# Designing a minibinder for a Parcubacteria endonuclease

This site on a Parcubacteria group endonuclease mixed greasy side chains with charged ones across strands, helices and loops. A binder had to cover the nonpolar surface without stranding polar groups away from water. All structures and effects described here came from a prediction model and may not reflect real binding.

Target sequence, possibly one domain of the protein: MDSIYLLISETGDKTYIGFTNDIRERIKKHKDQHVKSTKYFGKFRCFIIENIDNIREARIREKYWKSCVGRKKLKYLFNHGPIV

Starting 93-residue minibinder: MSPSERARREVSRQLRRAGLDELADLALAPPERASPEVRFVLRAVAHGGVEFAINASLSLLDIDSPDFREVQRAPSAEEARRRARRYLRRLAQ

The predicted pose of the binder on its target:
């Protein structure tokens, strides 16, 4: 099972879309600042976008979420903010 | 009927089709009846559909929580989604 996920900095100005087969291990690496792309995000939130068994399908979905349309959907959700 | 009311009815319809009746009821209820977590889920349904919202709701969990671990340990994406849906039902209660 592969996961597509979104990291958003607490201020909402920095985002990263990732792909992994071990979401807990990957989130811990981000928290420990061991991922170059997100090393300077500070505090962040992680959203699991999709879990997918088929690797070919997972790669297609990753490309979709990294597209303008996909990012726009994610940005709107974030701009109205989960509360709590 | 206002655009806001139409949007909430559509969210409710999608949730009911997915078997999430309590969330579907909260979509039609006064906003103050819904917790901040439920409002996040309802917004996620409005923008990404029920399947997107089921996954996005996991962002409300600590990665070390039992519920998050159970979803991570699922043997398939279908079981992961089933486990996430179970968490989502508890949010509505």
């Amino acid at each position: 099972m592969d996961s597509i996920y979104l990291l958003i900095s607490e201020t909402g100005d920095k985002t990263y879309i990732g792909f992994t087969n071990d979401i807990r291990e990957r989130i811990k690496k981000h928290k420990d600042q061991h991922v170059k792309s997100t090393k300077y995000f500070g505090k962040f939130r992680c959203f699991i976008i999709e879990n997918i068994d088929n690797i070919r399908e997972a790669r297609i979905r990753e490309k979709y979420w990294k597209s303008c349309v996909g990012r726009k959907k994610l940005k709107y959700l974030f701009n109205h903010g989960p509360i709590v | 009927m206002s655009p806001s009311e139409r949007a909430r009815r559509e969210v409710s319809r999608q949730l009911r089709r997915a078997g999430l009746d309590e969330l579907a009821d909260l979509a039609l209820a006064p906003p103050e009846r819904a917790s901040p977590e439920v409002r996040f889920v309802l917004r996620a349904v409005a923008h990404g559909g029920v399947e997107f919202a089921i996954n996005a709701s996991l962002s409300l969990l600590d990665i070390d929580s039992p519920d998050f671990r159970e979803v991570q340990r699922a043997p398939s994406a279908e079981e992961a989604r089933r486990r996430a849906r179970r968490y989502l039902r508890r949010l509505a209660q």

Each candidate was compared with the working design, the best one up to that point. All swaps were in the binder.

## 1. F68Y

Binding-wise, F68Y was predicted to be impaired. On helix 5, the phenylalanine had rested against target I23, R24 and I48, whereas tyrosine kept only I48. Binder Q72 also lost its hold on target D22 and R24. The added hydroxyl probably suited this largely nonpolar spot poorly.

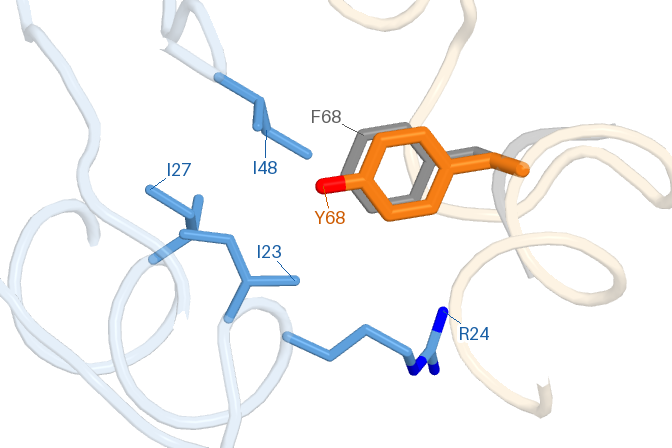
F68Y beside target I23, R24 and I48, with the old side chain gray, the new one orange and target residues blue. Throughout, dashed lines are the polar contacts of just the one model drawn; the discussion ignores those that don't recur across predictions.

## 2. F52Y

With F52Y, predicted binding deteriorated sharply. The original ring on helix 4 lay against target W65, L74 and L77, and the variant could not be placed reliably. Burying a hydroxyl among those hydrophobic residues may have been too costly.

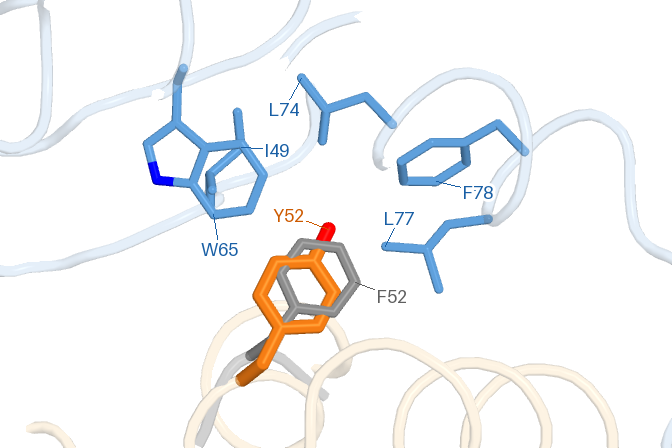
F52Y with target W65, L74 and L77.

## 3. A56S/S59R

The A56S/S59R change hurt modelled binding badly. On helix 4, A56 had grazed target F47 and I48, while S59 sat against F47. No trustworthy complex emerged. Added polarity or arginine's bulk could have disturbed this greasy strand surface, but the two swaps could not be separated.

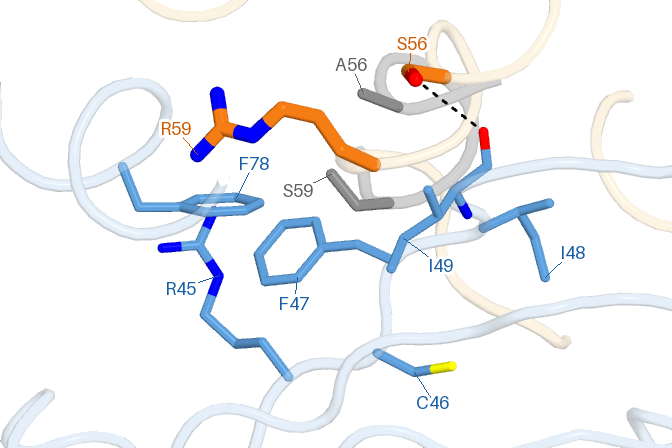
A56S/S59R near target F47, I48 and I49.

## 4. D64N/A77G

The D64N/A77G variant's predicted grip was far looser, and its position on the target was uncertain. Loop residue D64 had formed a salt bridge with target R24. On helix 6, A77 had touched target N51 and I52 and hydrogen-bonded to D53 through backbone. Losing the charge, or trading a methyl group for glycine's flexibility, might each have contributed.

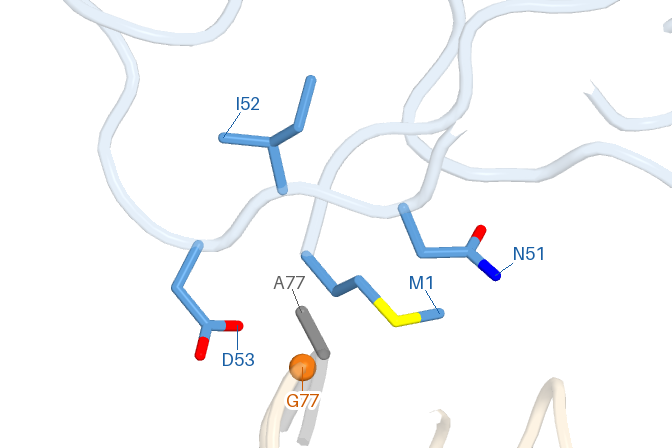
A77G with target N51, I52 and D53.

## 5. Q72E

Q72E neither helped nor hurt computed binding, and was not kept. The helix 5 glutamine had hydrogen-bonded to target D22. Glutamate preserved the packing on target I23 and R24 and formed a salt bridge with R24, but brought a negative charge close to D22. Attraction and repulsion plausibly cancelled.

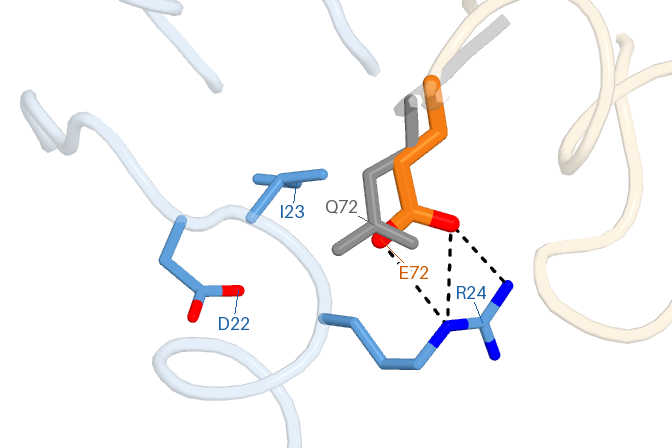
Q72E with target D22, I23 and R24.

## 6. P36V

The binder bearing P36V underperformed the working design in the prediction. The helix 3 proline had only brushed target V84, and valine made no lasting contact. Binder F52 and N55 gained packing on target F78 and I48, respectively, so the contacts did not explain the decline.

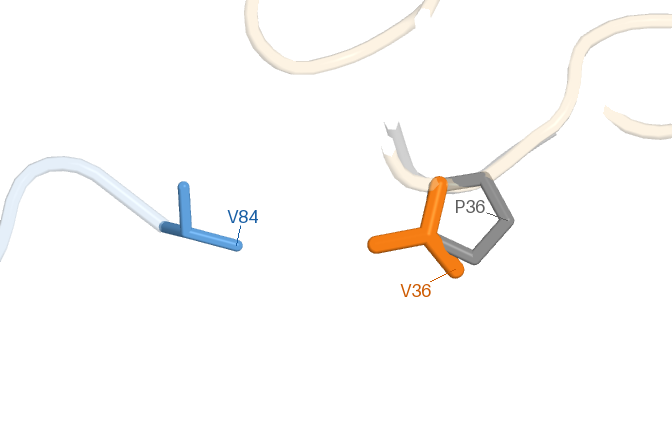
P36V near target V84, with the old binder laid onto the new pose.

## 7. I63A

I63A left predicted binding impaired, with no dependable placement. This loop isoleucine had covered target I27 and K28 and made a backbone hydrogen bond to R24. Alanine was probably too short to supply the same hydrophobic cover.

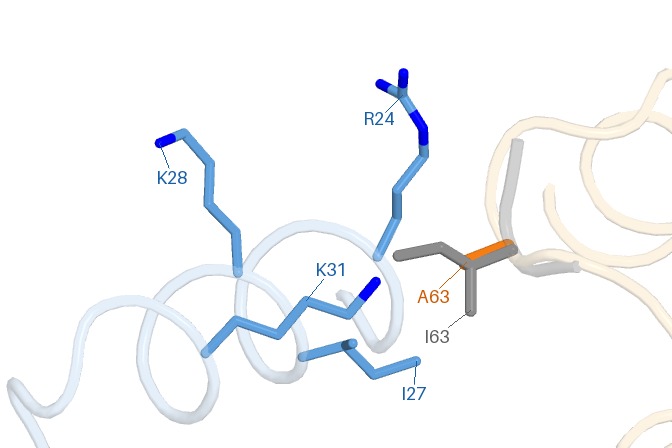
I63A with target R24, I27 and K28.

## 8. N55Q/L60F

With N55Q/L60F, modelled binding deteriorated against the working design. On helix 4, N55 had skimmed target I48 through N51, while glutamine packed on I49 and hydrogen-bonded to N51. Neither residue at position 60 touched the target consistently. Binder A7 and R8 also reached target V84 and I83. These gains left the setback unexplained, and neither swap could be singled out.

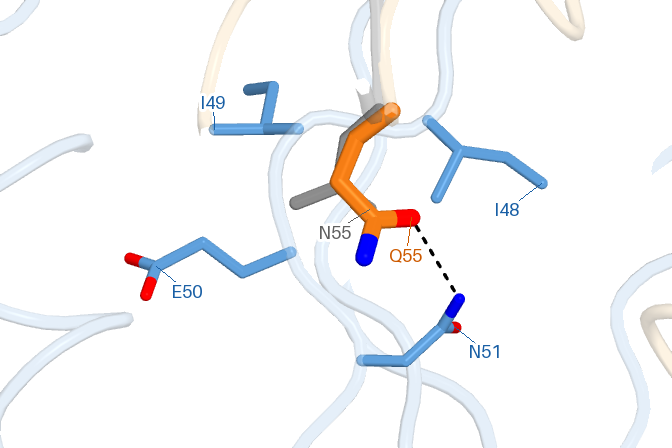
N55Q with target I48, I49, E50 and N51.

## 9. A80Q

The A80Q change was predicted to hurt binding. Glutamine on helix 6 kept alanine's contact with target M1 and added packing and a hydrogen bond to N51. However, binder A77 lost its packing on N51, and binder Q72 let go of target D22 and R24. The longer side chain seemed to gain its bond at its neighbors' expense.

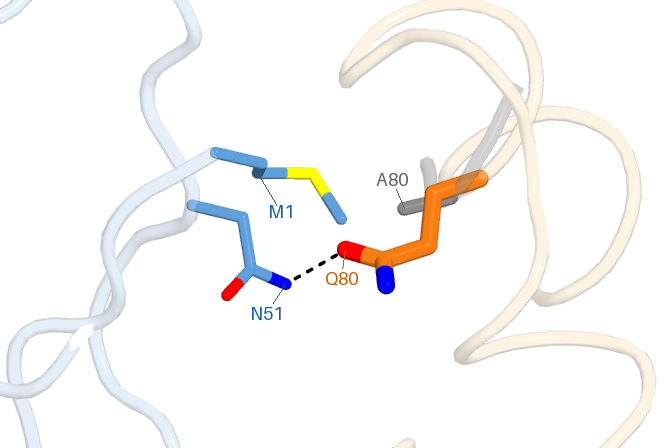
A80Q with target M1 and N51.

## 10. F40L/F52T

The F40L/F52T variant's computed grip was much looser, and the model found no convincing arrangement. F40 on helix 3 had contacted target F47 and P82, while F52 had covered target W65, L74 and L77. Removing both rings likely sacrificed too much hydrophobic packing, though each swap's share was unknown.

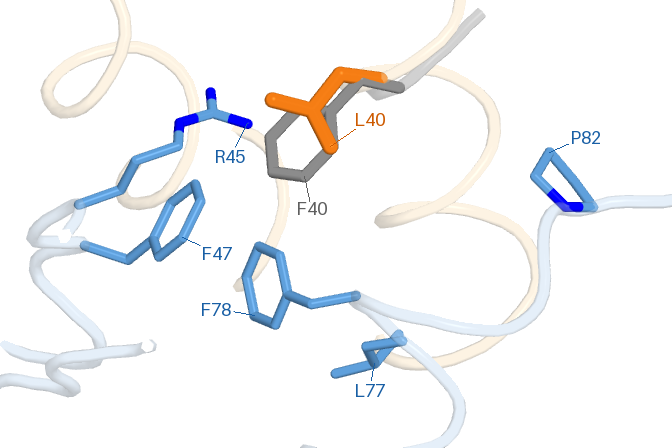
F40L with target F47, L77 and P82.

## 11. G48L/R73D

G48L/R73D helped predicted binding and became the working design. Neither original residue had engaged the target steadily. Leucine on helix 3 now reached target W65 and K73, and aspartate on helix 5 formed a salt bridge with target R24. Binder D64 gave up its own bridge to R24, while binder Q72 moved from target D22 and R24 to hydrogen bonds with S3 and N51. Both the added nonpolar cover and the charge reversal made chemical sense, but neither was tested alone.

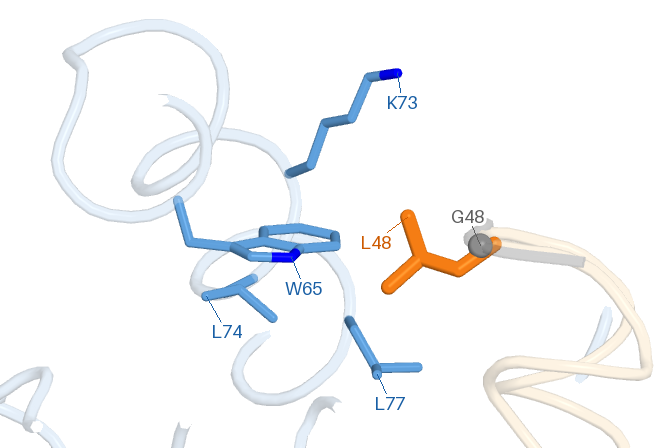
G48L with target W65, K73, L74 and L77.

## 12. R43M

The binder bearing R43M outperformed the working design in the model and was carried forward. The helix 3 arginine had packed on target L77 and hydrogen-bonded to the backbone of L77 and G81. Methionine lay against target Y76 instead, and binder F40 gained contact with L77, H80 and G81. Some packing was lost, including binder L48 on target W65 and binder F52 on target L74. An uncharged side chain may have let F40 settle better, outweighing the lost hydrogen bonds.

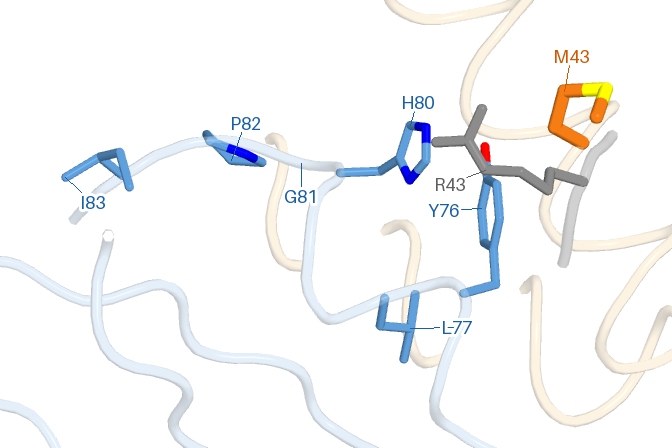
R43M with target Y76, L77, H80 and G81.

## 13. F52G

Binding-wise, F52G was impaired in the prediction. By then the phenylalanine rested on target E50, W65 and K73, and glycine replaced none of that contact. Binder L48, A56 and S59 also lost packing, although L58 gained target I48. The ring apparently helped seat its surroundings, and glycine may also have loosened helix 4.

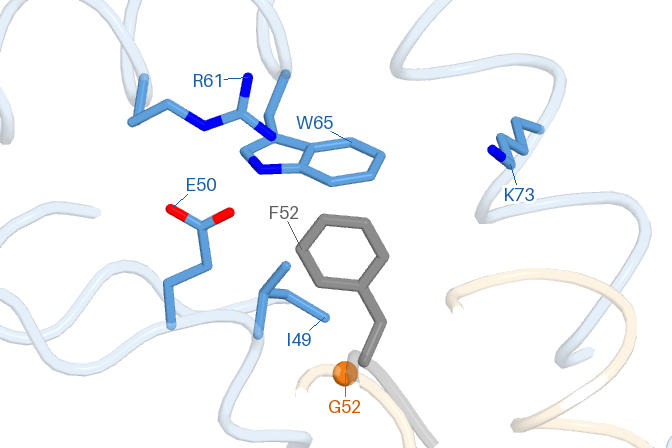
F52G with target E50, W65 and K73.

## 14. A77H

With A77H, predicted binding fell steeply and no reliable complex formed. Alanine had fitted against target N51 and I52, with a backbone hydrogen bond to D53. Such a close approach probably left no room for a histidine ring.

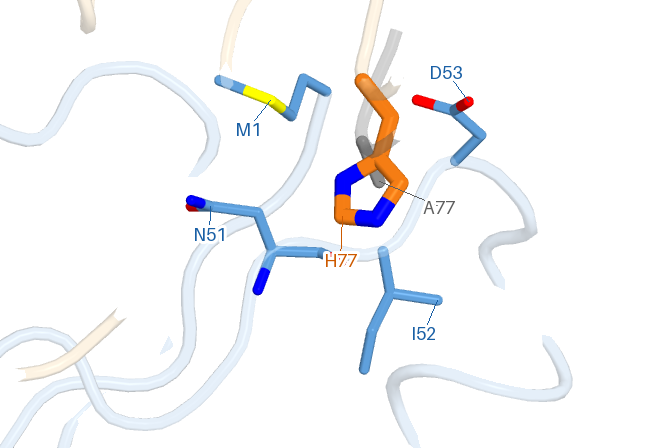
A77H with target N51, I52 and D53.

## 15. N55P

The N55P change helped modelled binding and entered the working design. Proline kept asparagine's packing on target I48 and I49 but gave up its hydrogen bond to the I49 backbone. Binder A56 shifted from target L77 to F47, and binder L48 lost target K73. A compact nonpolar ring plausibly suited the isoleucines, and its rigidity may have steadied this early part of helix 4.

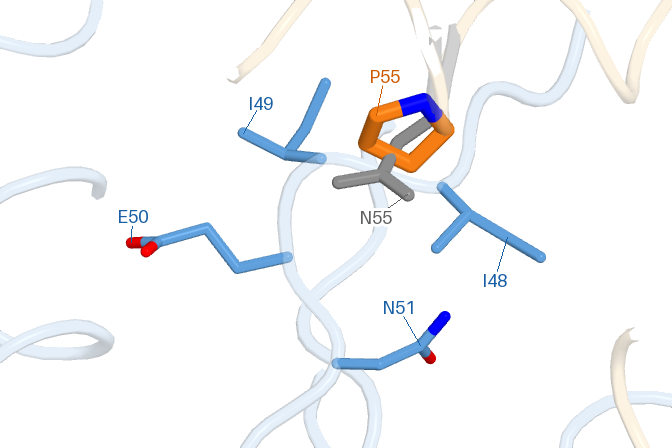
N55P with target I48 and I49.

## 16. S59F

The S59F variant's predicted grip was far looser. Serine had touched target F47 and P82, whereas phenylalanine kept only F47 and the binder shifted position. Binder F40, L48 and P55 lost packing on target F47, L74 and I48, respectively, while M43 gained H80. The ring probably pried a close fit apart.

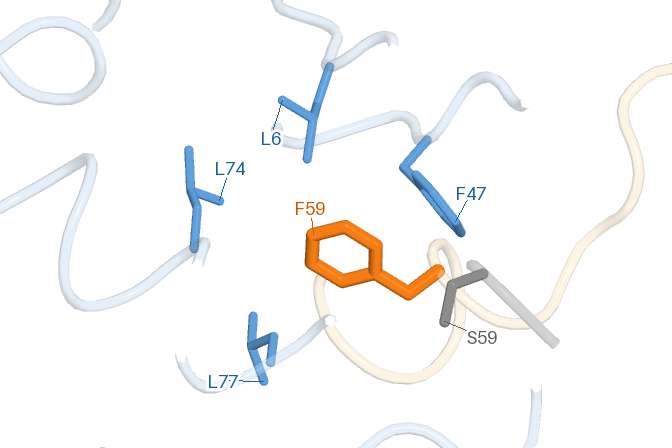
S59F near target F47, L74 and L77, with the old binder laid onto the new pose.

## What the predictions favored

The best design, candidate 15, carried R43M/G48L/N55P/R73D. It had a confidently modelled interface and far better predicted binding than the start.

Final sequence: MSPSERARREVSRQLRRAGLDELADLALAPPERASPEVRFVLMAVAHLGVEFAIPASLSLLDIDSPDFREVQDAPSAEEARRRARRYLRRLAQ

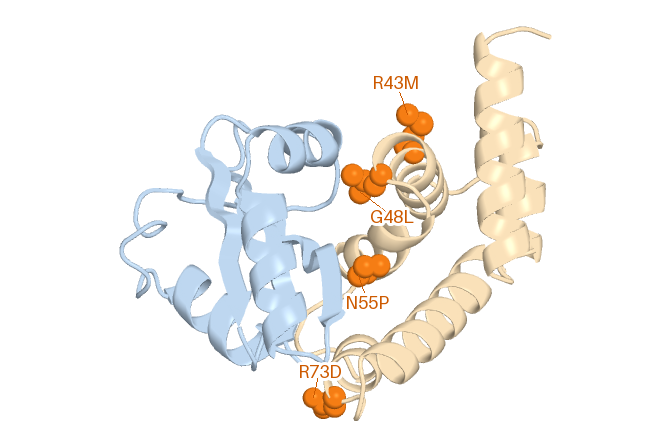
The final complex, with the target pale blue, the binder pale orange and side chains that differ from the start as orange spheres.

The predictions favored broad nonpolar coverage. Binder F40 spanned target F47 and the stretch from Y76 to G81, with M43 and H47 on Y76, L48 on L74 and L77, and F52 on W65. Binder P55 met target I48 and I49, while binder I63 and F68 covered target I27 and I23. Phenylalanine was preferred to tyrosine at both 52 and 68.

Small residues suited the close approaches: binder A56 and S59 against target F47, and binder A77 and A80 near target M1. In the final model, A56 also made a backbone hydrogen bond with target I48. Polar support came from binder Q72 bonding to target S3 and N51, and binder D64 pairing with target K28. Binder D73's bridge to target R24 did not persist, so its value remained uncertain.

The predictions argued against bulk at binder positions 59, 77 and 80, against trimming F52 or I63, and against seeking a hydrogen bond at the cost of the surrounding packing.